# Fitting a minibinder to an Imm33 domain

The surface this binder covers combines strands bearing aromatic and aliphatic side chains with loops that carry charged groups. It belongs to an immunity protein Imm33 domain-containing protein from Micromonosporaceae. The binder has 64 residues and approaches mainly with two helices. All structures and outcomes here are computed, and none is measured.

Target sequence: MTDKDIVGLDAGFSVGMHPINGLRHPAGKRSSGWYIWSGEDFPEVFHPQHVLHVVELLPEIRPYLDLPPGWRFLIAPGYEDVWQDDSLFDV

Starting binder sequence: QNLTFEEAVEIAYFLVLPAKQRGASEDLMVEIFYKSIKALKPYLEVEANPSKEEARKILEKKLQ

Folding the sequences together gives this model.
């Protein structure tokens, strides 16, 4: 995964809103496989962003971006959950 | 780093998948796909500006 690979960032993303969620599909052409969103609800719309830009907005997610396809994370102040979800390969 | 149009199509399709998995209508998927291609336009090696109906045809082929 490179800094210019594409992340799907929640179209309604709000800096400072928690929890921050991520899930990773298999990577594709110039795609990291990552979808990142804020709040509890999975959004229907994501915008393309470079990995570098998303890390600049959300430096706290950087440690999780090395997780392989099929993994998810959820973070909030004082809380962290990281787990595998095999359904992410059904894309 | 510049994108070919085919690479932009693949990225736009990637952005459609969450809606597809939730059973979104084709009209909603076309809207997402079209807007995603427009958002990627500044990065294209060669300028391309498909209409929404051209985008629909491209997406329908991907969905086969």
């Amino acid at each position: 995964m490179t800094d210019k690979d594409i992340v799907g960032l929640d179209a309604g993303f709000s800096v400072g809103m928690h929890p921050i969620n991520g899930l990773r599909h298999p990577a594709g052409k110039r795609s990291s496989g990552w979808y990142i969103w804020s709040g509890e609800d999975f959004p229907e719309v994501f915008h393309p962003q470079h990995v570098l830009h998303v890390v600049e907005l959300l430096p706290e997610i950087r440690p999780y971006l090395d997780l392989p396809p099929g993994w998810r994370f959820l973070i909030a102040p004082g809380y962290e959950d990281v787990w595998q979800d095999d359904s992410l390969f059904d894309v | 780093q510049n994108l070919t149009f085919e690479e932009a199509v693949e990225i736009a399709y990637f952005l459609v998948l969450p809606a597809k998995q939730r059973g979104a209508s084709e009209d909603l998927m076309v809207e997402i796909f079209y807007k995603s291609i427009k958002a990627l336009k500044p990065y294209l090696e060669v300028e391309a500006n498909p209409s929404k109906e051209e985008a629909r045809k491209i997406l329908e082929k991907k969905l086969q």

Each candidate makes one or more swaps in the template, the best binder so far, and is compared with it.

## Helix 1 and the target's strands

Problem: Candidate 1 changes P to I at position 18, Q to Y at position 21 and R to I at position 22. How does it fare?

Solution: It ranks worse, and the starting design remains the template. There, P18 rests against the target's Y35, F42 and F46, while Q21 and R22 hydrogen-bond to the target backbone at D90 and F42. The candidate cannot be placed reliably, so no single swap can be blamed.

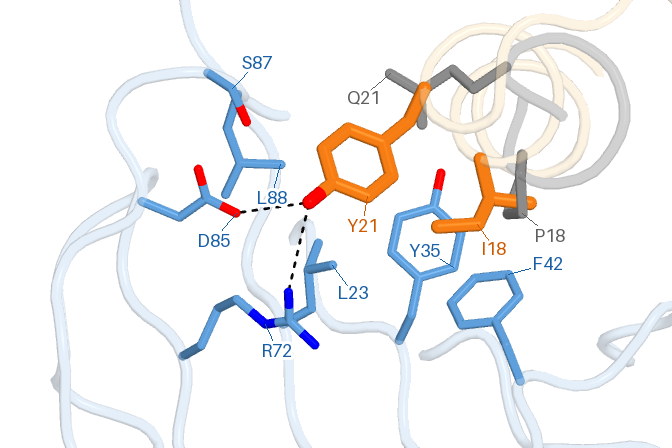
The swaps at positions 18 and 21 with target Y35, F42 and neighbors; old side chains are gray, new ones orange and target residues blue. Each close-up shows one of several predicted models, with close polar atoms joined by dashes; the description keeps to bonds found in a majority of the models.

Problem: What follows from L to M at position 15, in helix 1?

Solution: Predicted affinity rises, making this the template. Leucine lies against target F46, H47 and P48; methionine keeps these and reaches G8. Its longer, flexible chain probably fills space beside that glycine. Elsewhere, binder E7 gains a salt bridge to target K29, and binder S36 replaces A39 against target P48.

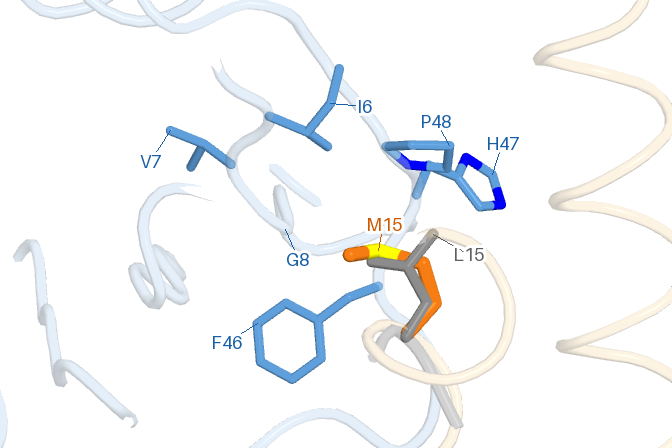
L to M at position 15, with target G8, F46, H47 and P48.

Problem: And M to G at position 15?

Solution: The candidate ranks far lower and has no dependable pose. Glycine removes the side chain covering target G8, F46, H47 and P48, and may also loosen the helix. Methionine stays.

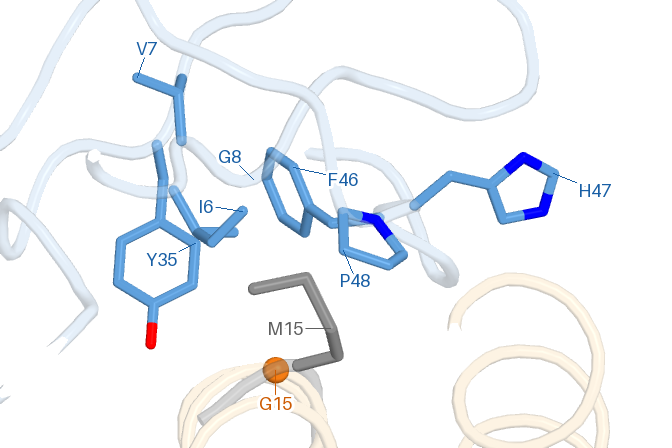
M to G at position 15, laid onto the earlier pose, with target G8, F46, H47 and P48.

## The target's basic loop

Problem: What do L to I at position 3 and E to R at position 7 do together?

Solution: They come out far behind in the prediction and are dropped. In the template, L3 of the opening loop leans on target R30, and E7 of helix 1 forms salt bridges with K29 and R30. The new pose is uncertain, but repulsion between arginine and these positive residues is a plausible cause.

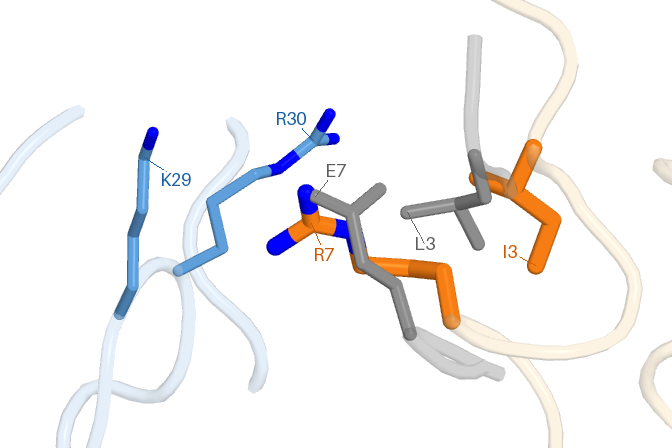
The swaps at positions 3 and 7, with target K29 and R30.

Problem: How about E to K at position 7, with I to L at position 32?

Solution: This pair also ranks far worse, leaving the template unchanged. No trustworthy pose emerges. Charge reversal opposite target K29 and R30 is again suspect, though leucine might also disturb the fit that I32, in helix 2, has against target V45.

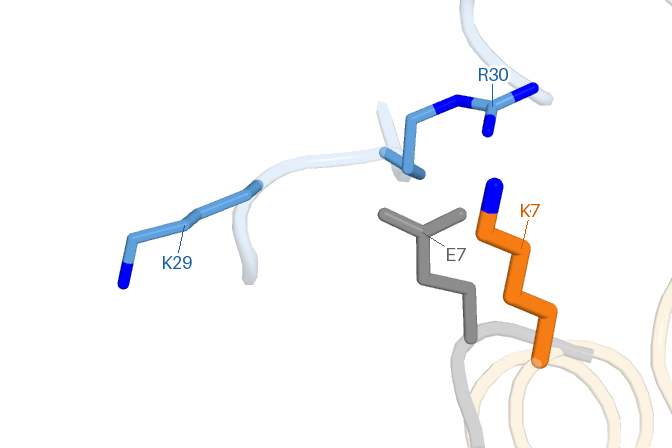
E to K at position 7, with target K29 and R30.

## The far end of helix 1

Problem: Does R to N at position 22 matter?

Solution: The rank is about the same, so arginine stays. It lies against target F42, whereas the shorter asparagine only grazes F42, P43 and E44. That packing appears dispensable.

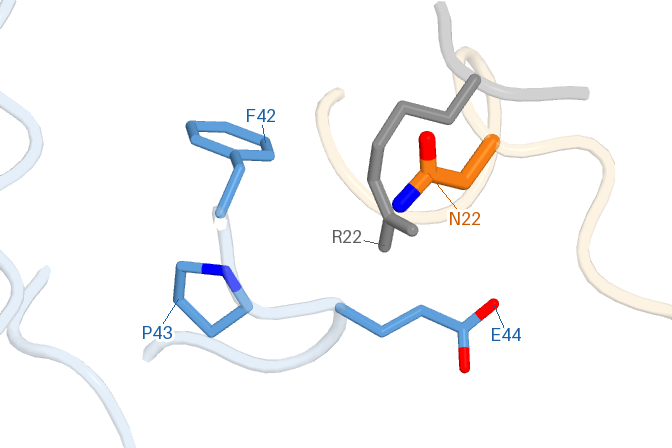
R to N at position 22, with target F42, P43 and E44.

Problem: What is the effect of L to K at position 17?

Solution: The swap is predicted to stabilize the complex and joins the template. Leucine only skims target H25, Y35 and V91; lysine settles against V91, the last residue of the chain shown. Its long stem may supply packing while its charged tip stays in water.

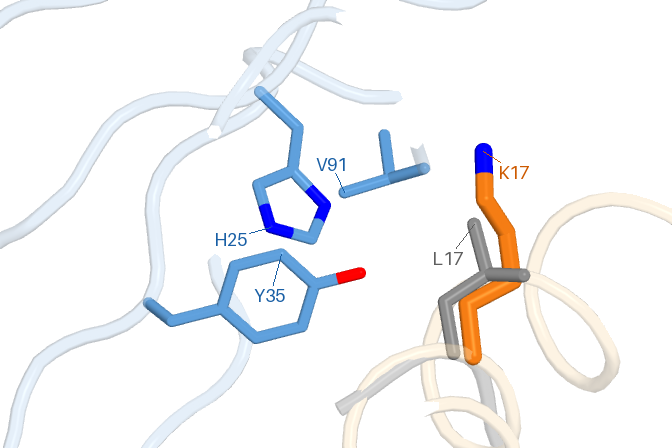
L to K at position 17, with target H25, Y35 and V91.

Problem: Next come K to R at position 17 and A to R at position 19. What happens?

Solution: Predicted affinity falls sharply, and neither is kept. The template's K17 packs against target V91, and its A19 just brushes E44. Arginine could crowd either spot, but without a reliable pose the cause remains open.

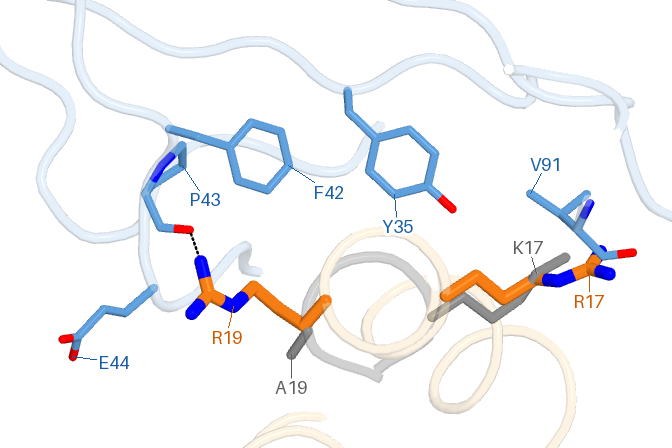
The swaps at positions 17 and 19, with target Y35, E44 and V91.

## The rim and helix 2

Problem: Where does L to M at position 3, with K to Q at position 38, rank?

Solution: Higher, and both swaps carry forward. The contacts do not explain why. Methionine touches target R30 less than leucine does, position 38 in helix 2 has no consistent target partner either way, and binder E7 loses its salt bridge to target K29.

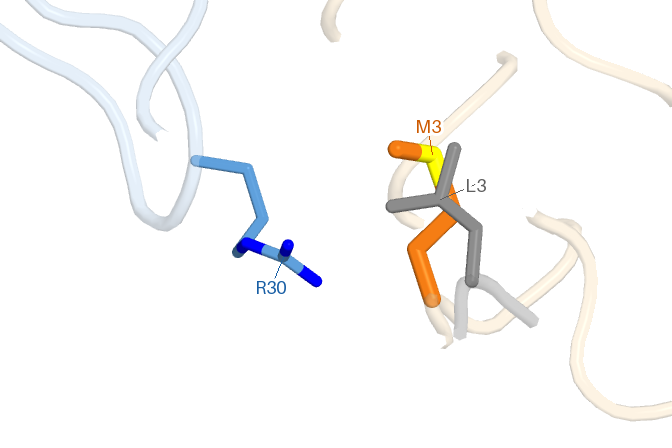
L to M at position 3, with target R30.

Problem: Candidate 10 changes Q to E at position 21 and K to R at position 41. How does it compare?

Solution: It comes out ahead in the prediction and becomes the template. Q21 by now has no lasting target contact, and glutamate merely brushes target V91. Position 41 stays out of steady contact. An effect on the binder's own helices is possible, but unproven.

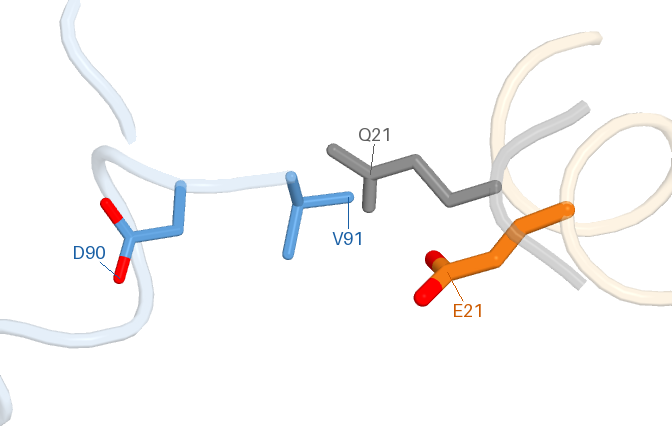
Q to E at position 21, with target D90 and V91.

Problem: What does I to A at position 32 do?

Solution: It is predicted to destabilize the complex strongly, so isoleucine stays. Alanine still meets target V45, and binder K17 regains V91, but binder M3 and L40 lose target I6, and binder F14 loses W34. Isoleucine's bulk may brace the binder's position across the whole site.

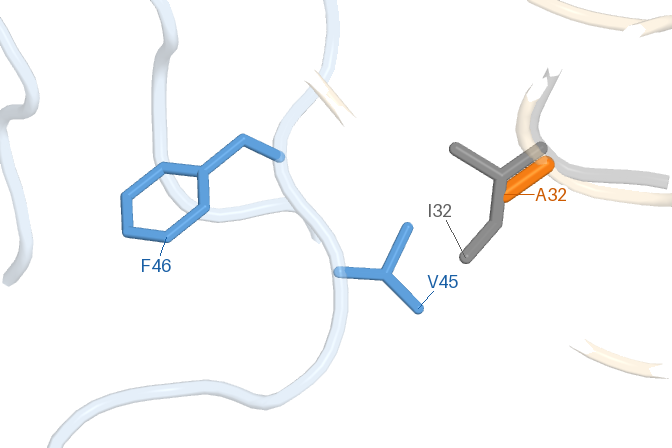
I to A at position 32, with target V45 and F46.

Problem: How does M to K at position 3 turn out?

Solution: It ranks lower and is set aside. Like the template's methionine, lysine packs against target I6, and it adds a hydrogen bond to H50. However, it brings positive charge near target R30, while binder I11 loses R30 and binder L40 loses I6. Repulsion may outweigh the new bond.

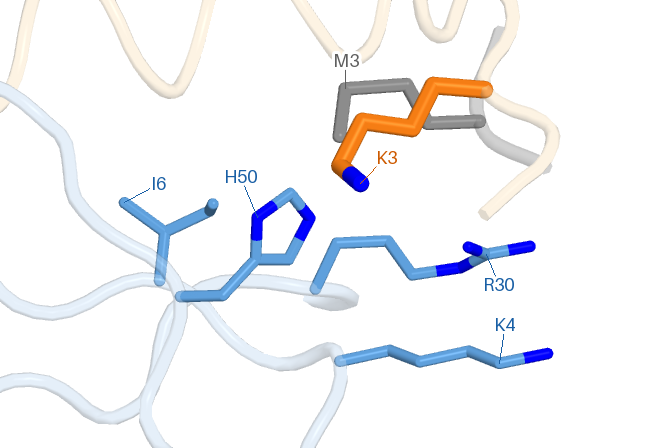
M to K at position 3, with target I6, R30 and H50.

Problem: What comes of A to L at position 24 and S to P at position 36?

Solution: The candidate ranks much worse and is dropped. Leucine, in the loop between the helices, makes fuller contact with target E44 than alanine does, but proline retains little of serine's contact with P48. Binder F14 shifts from target H25 and W34 to I6 and S31. Proline may distort helix 2, though neither swap is tested alone.

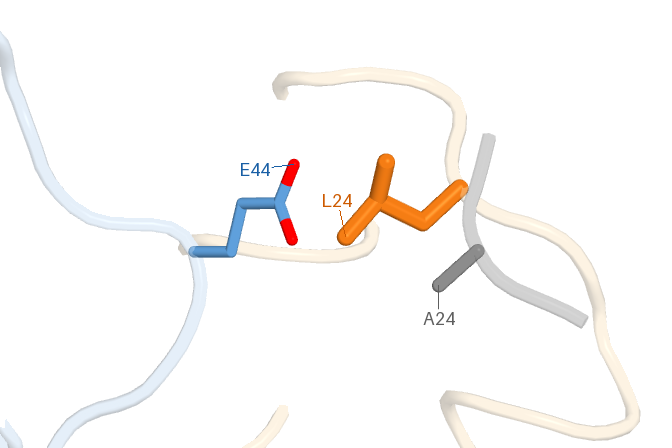
A to L at position 24, with target E44.

Problem: And E to V at position 21?

Solution: Predicted affinity is essentially unchanged, so glutamate stays. Both side chains only graze target V91, suggesting that negative charge is not essential here.

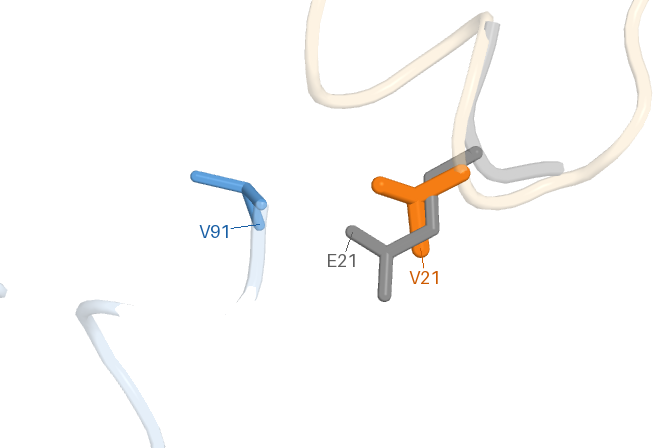
E to V at position 21, with target V91.

Problem: What follows from K to E at position 35, Y to D at position 43 and E to D at position 47?

Solution: The candidate ranks better, and all three enter the template. Only position 43, in helix 2, steadily meets the target: tyrosine packs against H50, and aspartate does so while adding a hydrogen bond. Binder I11 gains target S31, and binder N2 loses its backbone bond to R30. The bond to H50 may help, as may the added negative charge, but the effects cannot be separated.

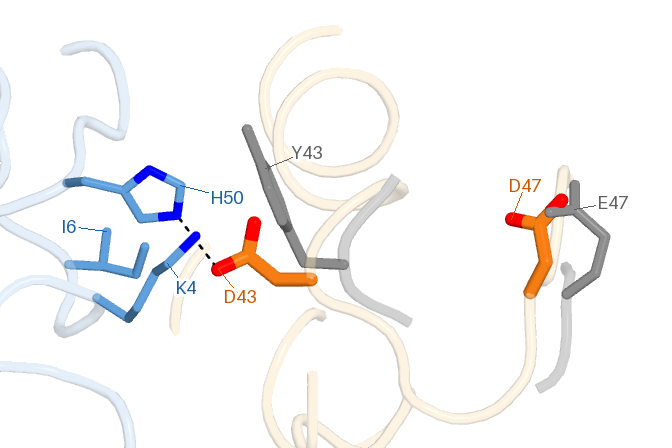
The swaps at positions 43 and 47, with target K4, I6 and H50.

## The center and its flanking loops

Problem: Does N to D at position 2 alter the result?

Solution: The rank holds about level, and asparagine stays. Its hydrogen bond to target R30 becomes a salt bridge, which perhaps adds little where water competes for both charges.

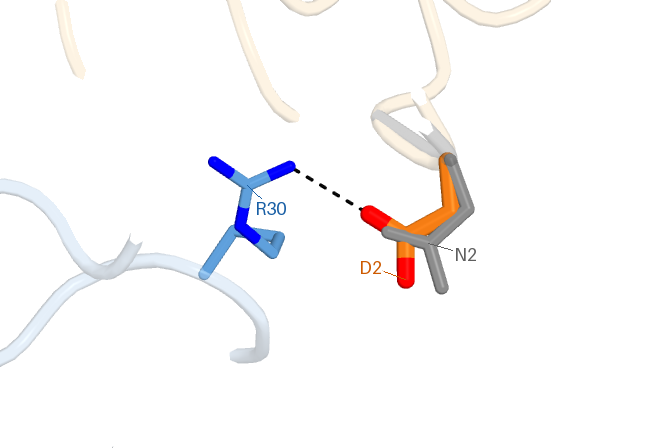
N to D at position 2, with target R30.

Problem: How do M to V at position 15 and D to N at position 43 fare?

Solution: Predicted affinity falls steeply, so the template stands. Valine keeps target F46, H47 and P48 but misses G8. Asparagine keeps the hydrogen bond to target H50 but loses the packing. Binder M3, I11 and F14 also lose contacts. Shortening position 15 fits the earlier trend, although the lost charge may contribute.

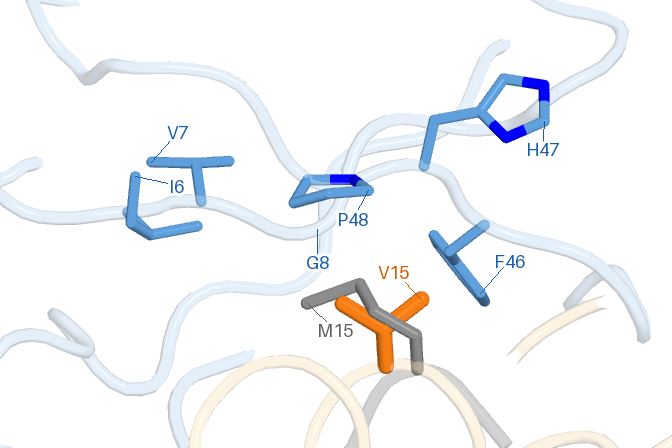
M to V at position 15, with target G8, F46, H47 and P48.

Problem: What about R to Y at position 22?

Solution: It comes out roughly even in the prediction, and arginine is retained. Both hydrogen-bond to the backbone of target F42 and lie against E44. Tyrosine also covers F42 and P43 without evident benefit, again suggesting a tolerant position.

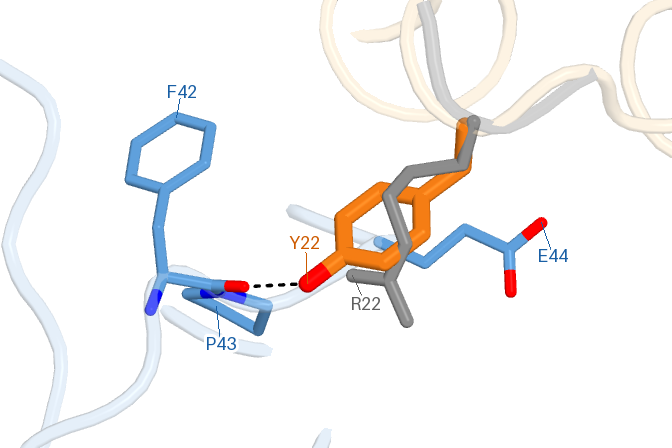
R to Y at position 22, with target F42, P43 and E44.

Problem: What results from Q to E at position 1 and L to Q at position 28?

Solution: The pair ranks worse and is not adopted. Glutamate sits closer against target K4 than glutamine does, while position 28, in helix 2, loses its faint contact with E44. These changes hardly explain the result; leucine may support the binder's own fold.

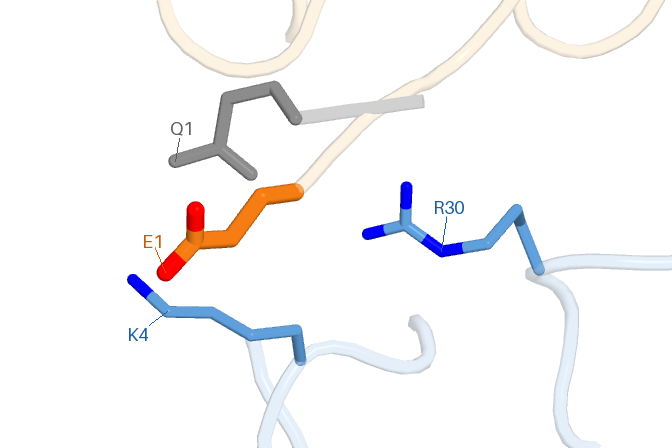
Q to E at position 1, with target K4 and R30.

## What the target wants from a binder

The best design is candidate 15, which ranks far above the start in the prediction. It carries M3, M15, K17, E21, E35, Q38, R41, D43 and D47.

Final binder sequence: QNMTFEEAVEIAYFMVKPAKERGASEDLMVEIFYESIQALRPDLEVDANPSKEEARKILEKKLQ

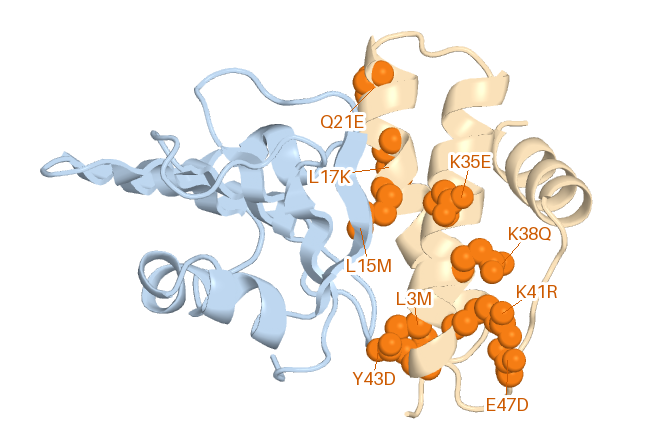
The final complex, with the target pale blue, the binder pale orange and side chains that differ from the start as orange spheres.

The predictions favor a well-filled nonpolar center: long, flexible methionine at binder position 15 over target G8, F46, H47 and P48, and bulky isoleucine at position 32 against V45. The final model also sets binder I11 and L40 against target I6, F14 against H25, G33, W34 and Y35, and P18 against Y35, F42 and F46, though none of these is swapped alone.

At the edges, they favor lysine at position 17 beside target V91. With less certainty, they favor an uncharged chain at position 3, an acid at position 7 near target K29 and R30, and aspartate at position 43 facing H50. Positions 2, 21 and 22 tolerate the single swaps tried.

The predictions argue against shrinking positions 15 or 32 and against positive charge near target R30. Proline at position 36 and paired arginines at 17 and 19 also warrant caution.